Biochemist: The target is an ATP synthase F1 complex delta/epsilon subunit N-terminal domain-containing protein from the Parcubacteria group: MLRLIVAQVDKTLFEGEITQVTCPGEMGDLTVLSHHAPLVTPLRAGELKIVDHEGVETYIKVTGGILEVGSNTATILL

The starting nanobody, numbered sequentially, is: QVQLQESGGGLVQAGGSLRLSCAASGSISSIYFMGWYRQAPGKEREFVAGINVDDIIQYADSVKGRFTISRDNAKNTVYLQMNSLKPEDTAVYYCAVALRDTARPGRYSIPYISYWGQGTQVTVSS

Computed backbone of the complex, before any changes:
């Protein structure tokens, strides 16, 4: 499982345990799973696709932001 | 004090389409999330699709790619466009509302539901 937080400056848009998140990275879409190597990367305009352990898909439109991947965490600051 | 009025259910052949509507009235400024659940005979009520005030959209695995949720803010109405319907989609479909003061970013992304519609039957024949 991967713990994901998607936030704006003063507002959390999503927080929870997920199986994967697909993000619009500068080099194309990237998918983050648990145990992903650490990274920090900017995001382009596009859409986040979040999948939980029940297969529920959550879609969040973004105009940009920063993805930060830790050990079993991902943080997206918009 | 939120009232929900559902419409659009009915009988349709497999592969067909239906569009459900749910209009909200009353204390609508408190609404954080509107969506759809369904319940087939002998099964638990299950999440189908939802949209919140930030236009964050969620779909259950079983309906992704086939169902589309949308909202008309001027009418305080959400729509569920159901395409490529299968007999397995046969159920009573319930409009569901979560209020802002009881909503939280869910551990599973789906908030606690404060109000339910009366339900509308969707029947998909083979």
């Amino acid at each position: 499982m991967l713990r994901l937080i998607v936030a704006q400056v003063d507002k959390t848009l999503f927080e929870g345990e997920i199986t994967q998140v697909t993000c619009p990275g500068e080099m194309g879409d990237l998918t983050v799973l648990s145990h992903h190597a650490p990274l920090v990367t900017p995001l382009r305009a596009g859409e986040l696709k979040i999948v939980d352990h029940e297969g529920v898909e959550t879609y969040i439109k973004v105009t940009g932001g920063i993805l930060e991947v830790g050990s079993n965490t991902a943080t997206i600051l918009l | 004090q939120v009232q929900l009025q559902e419409s659009g259910g009915g009988l349709v052949q497999a592969g067909g389409s239906l569009r459900l509507s749910c209009a909200a009235s009353g204390s609508i400024s408190s609404i954080y999330f509107m969506g759809w659940y369904r319940q087939a005979p002998g099964k638990e009520r299950e999440f189908v699709a939802g949209i919140n005030v930030d236009d964050i959209i969620q779909y259950a695995d079983s309906v992704k790619g086939r169902f589309t949720i949308s909202r008309d803010n001027a009418k305080n109405t959400v729509y569920l466009q159901m395409n490529s319907l299968k007999p397995e989609d046969t159920a009573v479909y319930y409009c569901a509302v979560a209020l802002r003061d009881t909503a939280r970013p869910g551990r599973y992304s789906i908030p606690y539901i404060s109000y339910w519609g009366q339900g509308t039957q969707v029947t998909v024949s083979s």

Structural biologist: The structures are modeled, so every effect on binding is a prediction, not a measurement.

Biochemist: The first trial is D54Y/Y59N/P105T. In the binder's CDR2 loop, D54 forms a salt bridge with target K11, while Y59 pairs backbones with target E57 and touches target Y59. In CDR3, P105 grazes target E15. What do these mutations do to the strength of the complex?

Structural biologist: They are predicted to weaken it greatly. No reliable binding arrangement emerges, perhaps because a charge pair and an aromatic contact disappear together.

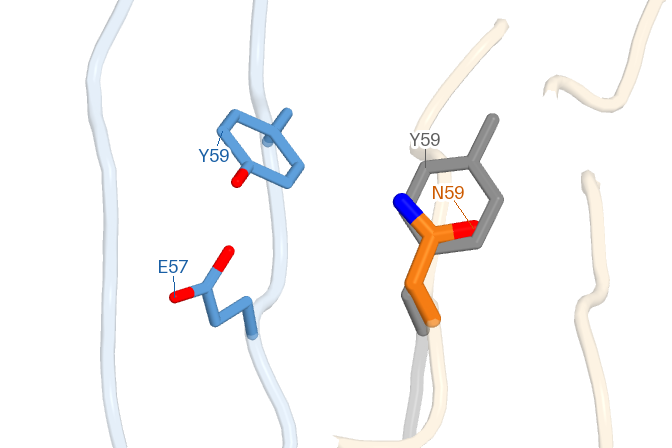
Y59N beside target E57 and Y59, with the old side chain gray, the new one orange and target residues blue. Dashes in these pictures mark polar contacts in a single prediction; a bond that most other predictions lack is treated as absent in the text.

Biochemist: Next is I56G/I57D/G106W. Binder I56 rests against target L13 and I60, binder I57 pairs backbones with target Y59, and binder G106 has no steady partner. Is this a stronger or weaker binder than the start?

Structural biologist: Far weaker, by prediction, with no dependable placement. Glycine probably leaves the target's hydrophobic patch uncovered, though the other mutations may contribute.

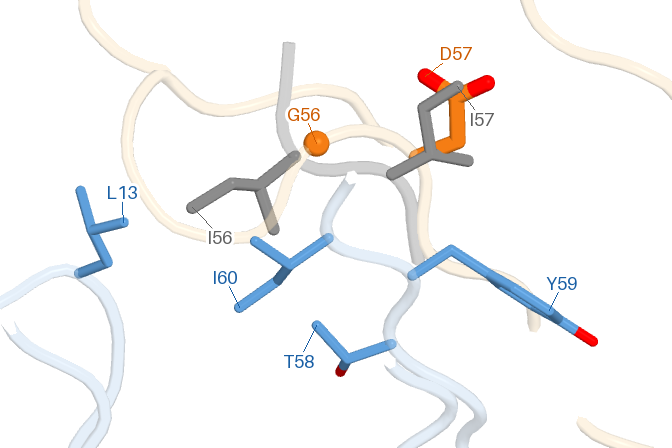
I56G/I57D laid onto the earlier pose, near target L13, T58, Y59 and I60.

Biochemist: Would I56F/Y108I/S109P disrupt binding? Besides that isoleucine, it replaces CDR3's Y108 and S109, which touch target H53 and F14 respectively.

Structural biologist: Yes, severe disruption is predicted, and the binder's position becomes uncertain. Phenylalanine is hydrophobic but may be the wrong shape, and proline could distort CDR3.

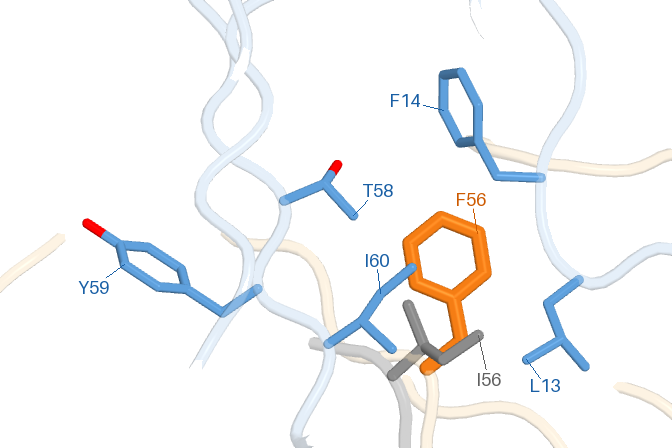
I56F near target L13, F14 and I60.

Biochemist: D54S/I56Y/Y59F changes the side chains facing target K11, L13, I60 and Y59. How does the complex fare?

Structural biologist: It is predicted to be much weaker, with no trustworthy geometry. Serine cannot form the salt bridge, and tyrosine may crowd the hydrophobic patch.

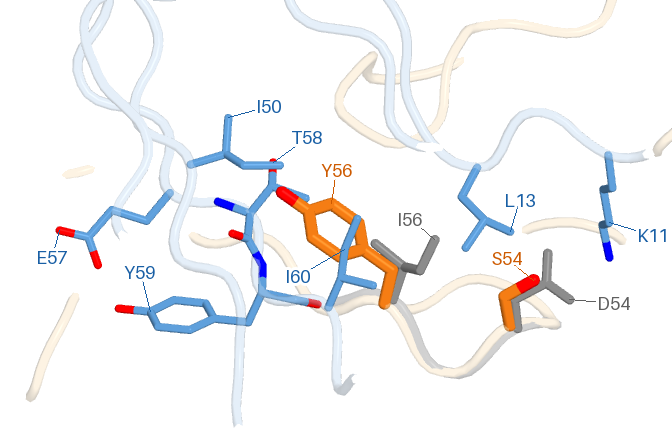
I56Y/D54S laid onto the earlier pose, near target K11, L13 and I60.

Biochemist: In CDR3, Y108F/P111S takes the hydroxyl off the ring touching target H53 and replaces a proline without a steady partner. Stronger or weaker than the start?

Structural biologist: Stronger in the model, so both mutations carry forward. Neither new residue steadily touches the target, but binder P105 gains a backbone hydrogen bond with target E15. The benefit may come indirectly, through how the loop settles.

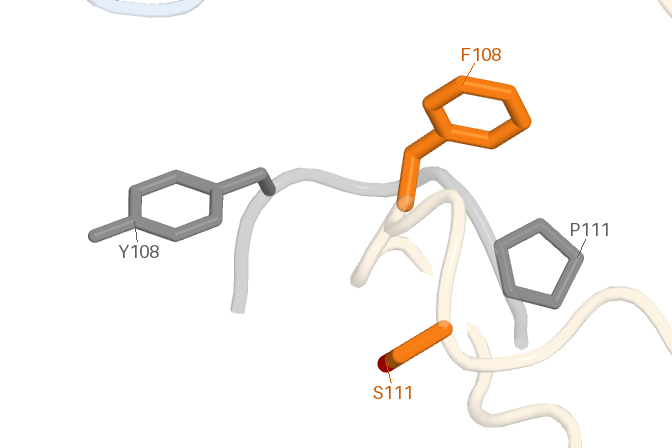
Y108F/P111S, with the old binder laid onto the new pose and no target residue close enough to draw.

Biochemist: Would I57V/Y59W/P105Y disrupt that design's binding? Binder I57 and Y59 pair with target Y59 and E57, while the proline touches target T12 and L13 besides making its new bond.

Structural biologist: Yes, predicted binding falls sharply. The CDR2 pairing survives, but binder Y105 touches target T12 and F14 without the bond to E15. Framework D61 leaves target G55 and nears target E57, while framework K64 nears target K49. Those like charges probably add to the cost.

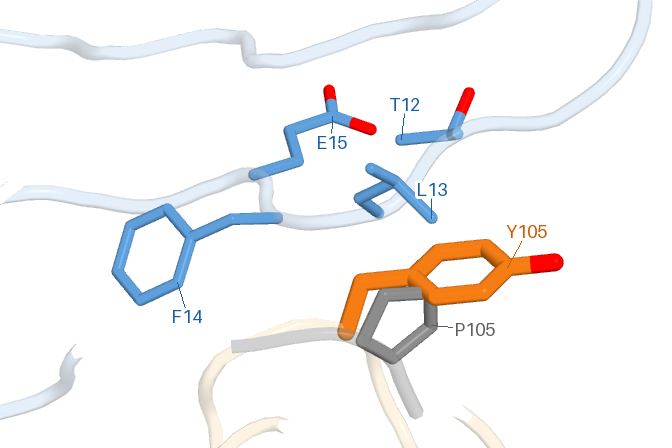
P105Y beside target T12, L13, F14 and E15.

Biochemist: Now I57Y/Q58A/T102D. Binder I57 offers only its backbone bond, Q58 touches and hydrogen-bonds to target T58, and binder T102 has no regular contact. What happens to the complex?

Structural biologist: It is predicted to strengthen, and all three mutations stay. Binder Y57 keeps the backbone bond, lies against target Y59 and hydrogen-bonds to target E47, while binder A58 still touches target T58. The tyrosine's ring and hydroxyl plausibly outweigh the hydrogen bonds lost at binder positions 58 and 105, although its effect is not isolated.

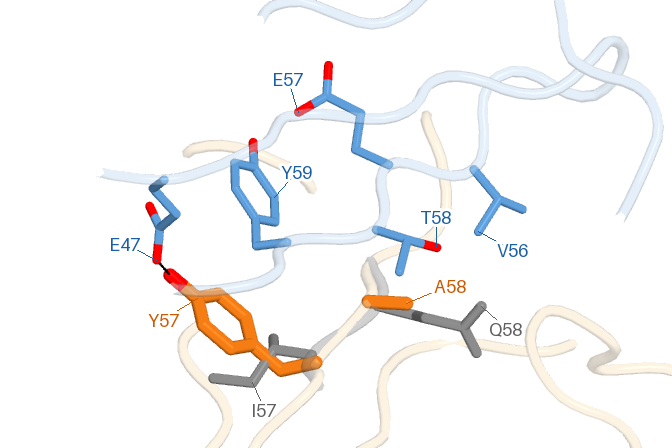
I57Y/Q58A near target E47, T58 and Y59.

Biochemist: Y57I/R107A removes that tyrosine and a CDR3 arginine that brushes target E15 and G16. Is it stronger or weaker than the best design so far?

Structural biologist: Weaker, as computed. Isoleucine retains only the backbone bond, and alanine makes no steady contact. That fits the idea that the tyrosine side chain helps.

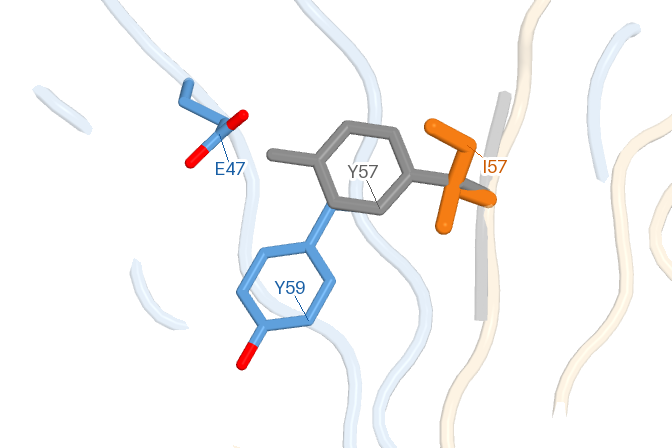
Y57I beside target E47 and Y59.

Biochemist: Would D54G/I56L/Y57G disrupt binding? These CDR2 positions hold target K11, the L13/I60 patch, and E47 and Y59.

Structural biologist: Yes, badly, according to the model, which finds no convincing fit. Two glycines remove side-chain contacts and probably loosen the loop, so leucine cannot be judged separately.

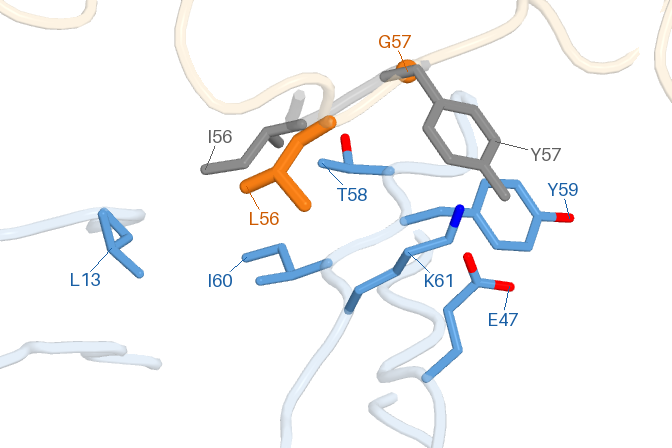
I56L/Y57G laid onto the earlier pose, near target L13, E47, Y59 and I60.

Biochemist: D54Q/I56G/Y57Q alters the same three contact points. What does it do to binding strength?

Structural biologist: A large drop is predicted, with the complex poorly defined. Glutamine can hydrogen-bond but supplies neither a charge nor a ring, and glycine offers no hydrophobic side chain. The losses likely compound.

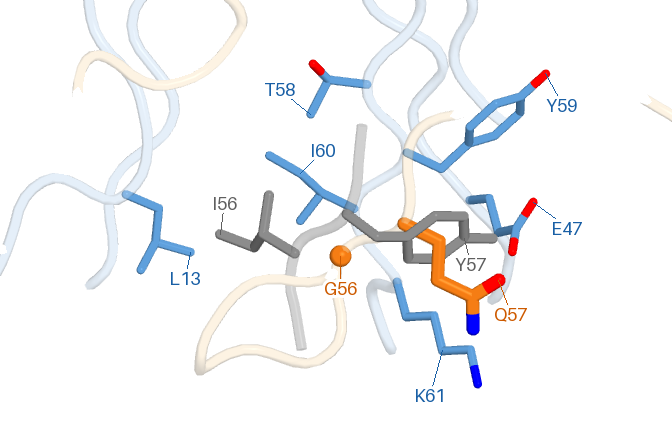
Y57Q/I56G near target L13, E47, Y59 and I60.

Biochemist: I56R/A58G/R107I replaces the residues lying against target L13, I60 and T58, plus the arginine skimming target E15 and G16. Stronger or weaker?

Structural biologist: Much weaker is the prediction, and no clear docking emerges. Burying a charge against hydrophobic residues is usually costly, and glycine may destabilize the paired strand.

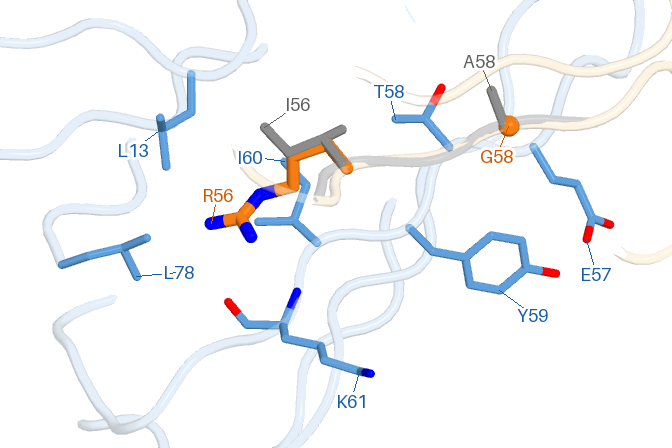
I56R/A58G laid onto the earlier pose, near target L13, T58 and I60.

Biochemist: Would Y57V/A58H/G106F disrupt binding? The tyrosine engages target E47 and Y59, the alanine meets target T58, and the glycine just reaches target F14.

Structural biologist: Yes, modeled binding weakens. Valine keeps the backbone bond and contact with target Y59, histidine touches and hydrogen-bonds to target T58, and phenylalanine finds no steady partner. Losing the bond to target E47 may be part of the cost.

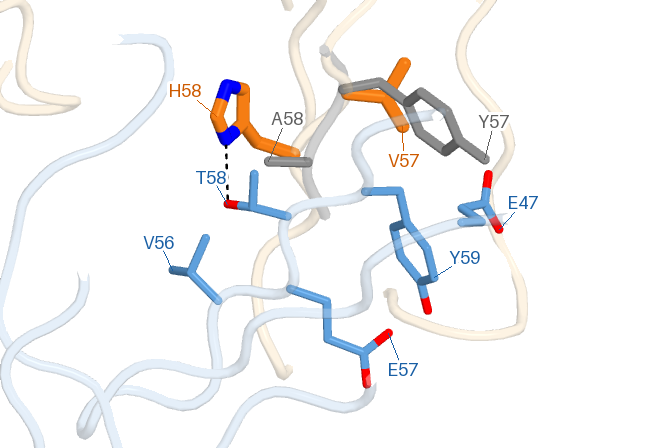
Y57V/A58H near target E47, T58 and Y59.

Biochemist: D54Y/I56L/Y57D changes the partners of target K11, L13, I60, E47 and Y59. How does that affect the complex?

Structural biologist: It is expected to weaken greatly, and the binder cannot be placed with confidence. The salt bridge is no longer possible, and the new aspartate could repel target E47.

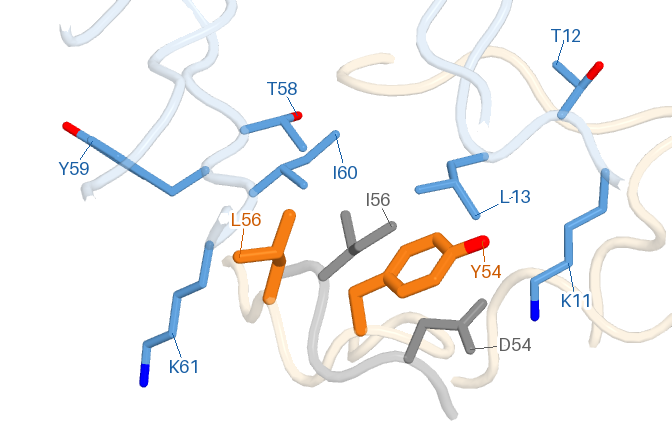
I56L/D54Y near target K11, L13 and I60.

Biochemist: Consider F33S/R104K/R107Q. Neither F33 in CDR1 nor R104 in CDR3 steadily touches the target, and binder R107 only grazes target E15 and G16. A stronger binder or a weaker one?

Structural biologist: Predicted to be stronger, and all three mutations carry forward. Binder Q107 rests against target F14 and hydrogen-bonds to the backbone of target E15, and binder P105 regains its own bond there. Binder S33 and K104 make no steady contact, so glutamine is the most visible explanation, but indirect help from them remains possible.

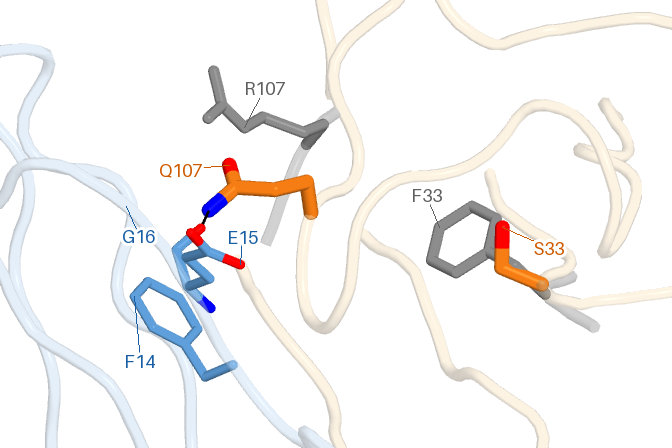
R107Q/F33S with target F14, E15 and G16.

Biochemist: Would Y57I/A58Q/Q107Y disrupt binding? It restores the starting residues opposite target E47, Y59 and T58, and replaces the glutamine at target F14 and E15.

Structural biologist: Yes, the computed loss is large. Binder Q58 touches target V56 and T58, hydrogen-bonding to the latter, but binder I57 keeps only its backbone bond and Y107 has no steady contact. Framework F47 loses target V56, and binder P105 loses target L13 and F14, suggesting that the interface loosens in several places.

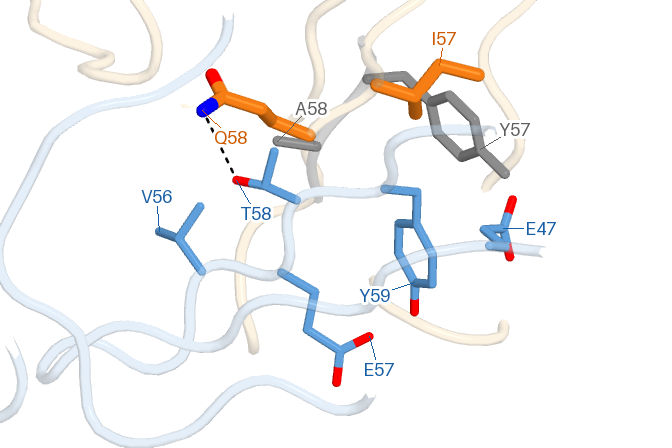
Y57I/A58Q near target E47, V56, T58 and Y59.

Biochemist: Y57T/P105F replaces the tyrosine at target E47 and Y59 and the proline lying along target T12 through E15. What does that do to the complex?

Structural biologist: It weakens in the model. Both backbone bonds persist, and phenylalanine touches target T12 and F14. The missing tyrosine interactions and the lost contact with target L13 could each account for the decline.

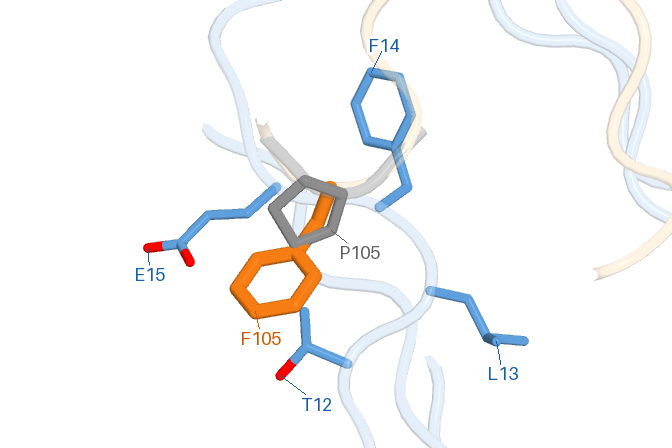
P105F beside target T12, L13, F14 and E15.

Biochemist: Y57F/A58T/P105M changes those same positions and the alanine against target T58. Stronger or weaker than the best design so far?

Structural biologist: Far weaker, by prediction. Phenylalanine keeps the interactions with target Y59 but lacks the hydroxyl for target E47. Threonine hydrogen-bonds to target T58, methionine merely brushes target L13 and F14, and binder F47 loses target V56. A ring at binder position 57 apparently cannot offset the combined losses.

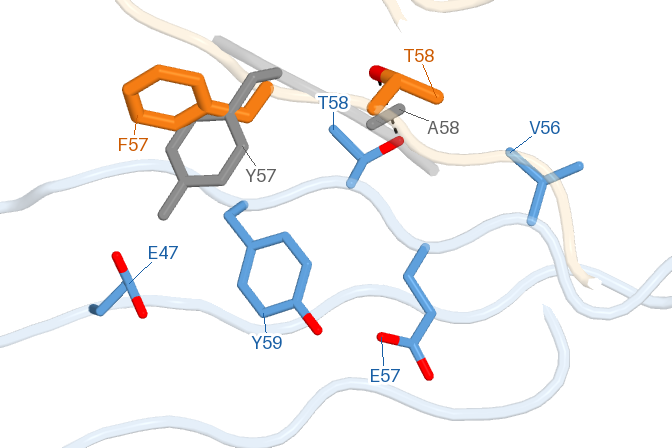
Y57F/A58T near target E47, V56, T58 and Y59.

Biochemist: Would D55E/Y57G disrupt binding? Binder D55 only skims target Y59, whereas the tyrosine engages both that residue and target E47.

Structural biologist: Yes, predicted binding drops steeply. Glutamate finds no steady partner, glycine keeps just the backbone bond, and binder P105 loses target L13. Replacing the tyrosine with a flexible residue is a likely contributor.

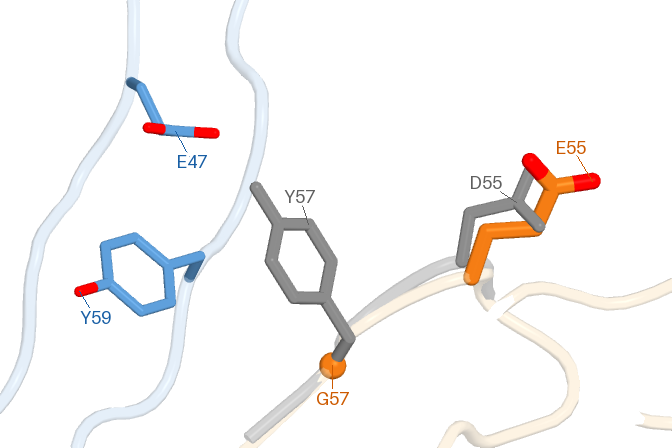
Y57G/D55E near target E47 and Y59.

Biochemist: Y57I/A58N changes the neighbors that meet target E47, Y59 and T58. What happens to binding strength?

Structural biologist: It is predicted to fall greatly. Isoleucine holds only the backbone bond, and asparagine hydrogen-bonds to target T58 without alanine's close fit. A polar bond there seems poor compensation for what is lost.

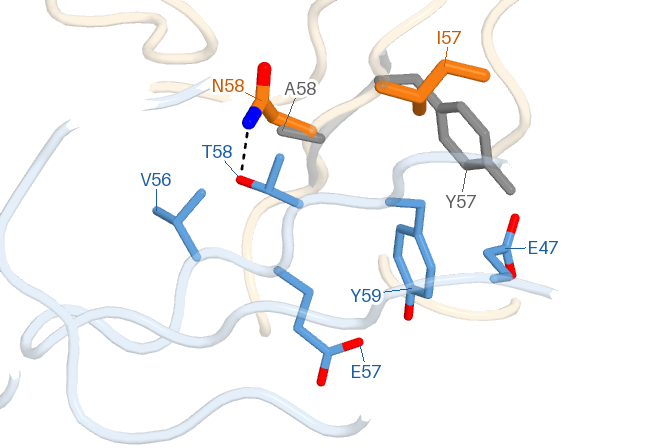
Y57I/A58N near target E47, T58 and Y59.

Biochemist: Which design is best overall?

Structural biologist: The one carrying F33S/I57Y/Q58A/T102D/R104K/R107Q/Y108F/P111S. It has a confidently modeled interface and is predicted to bind far better than the start: QVQLQESGGGLVQAGGSLRLSCAASGSISSIYSMGWYRQAPGKEREFVAGINVDDIYAYADSVKGRFTISRDNAKNTVYLQMNSLKPEDTAVYYCAVALRDDAKPGQFSISYISYWGQGTQVTVSS

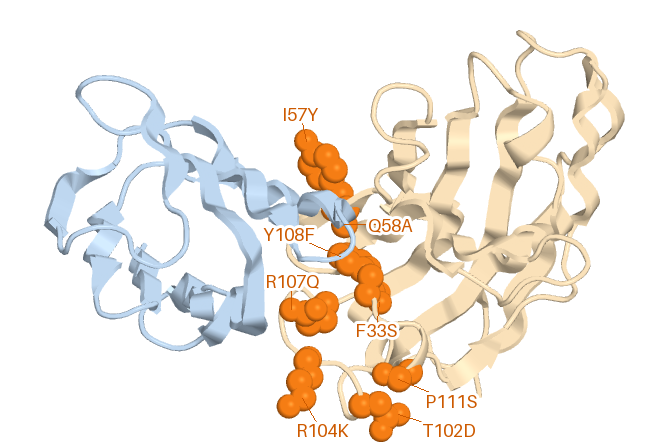
The whole final complex, with the target pale blue, the binder pale orange and side chains that differ from the start as orange spheres.

Biochemist: What does this target want from a binder?

Structural biologist: The predictions favor backbone pairing with two target strands. Binder Y57 and Y59 pair with target Y59 and E57, while binder P105 and G106 pair with target E15 and L13.

In CDR2, they favor an acid at 54 for target K11, isoleucine at 56 for target L13 and I60, tyrosine at 57 for target E47 and Y59, and a small alanine at 58. In CDR3, they favor proline at 105 and glutamine at 107, both against target F14. Framework F47 and D61 add contacts with target V56 and G55, and framework K64 forms a salt bridge with target E57.

They disfavor glycines along the CDR2 contact segment, charged or aromatic replacements at binder 56, bulky residues at binder 105, and like charges facing across the interface. Because every trial combines mutations, these preferences for single positions remain inferences.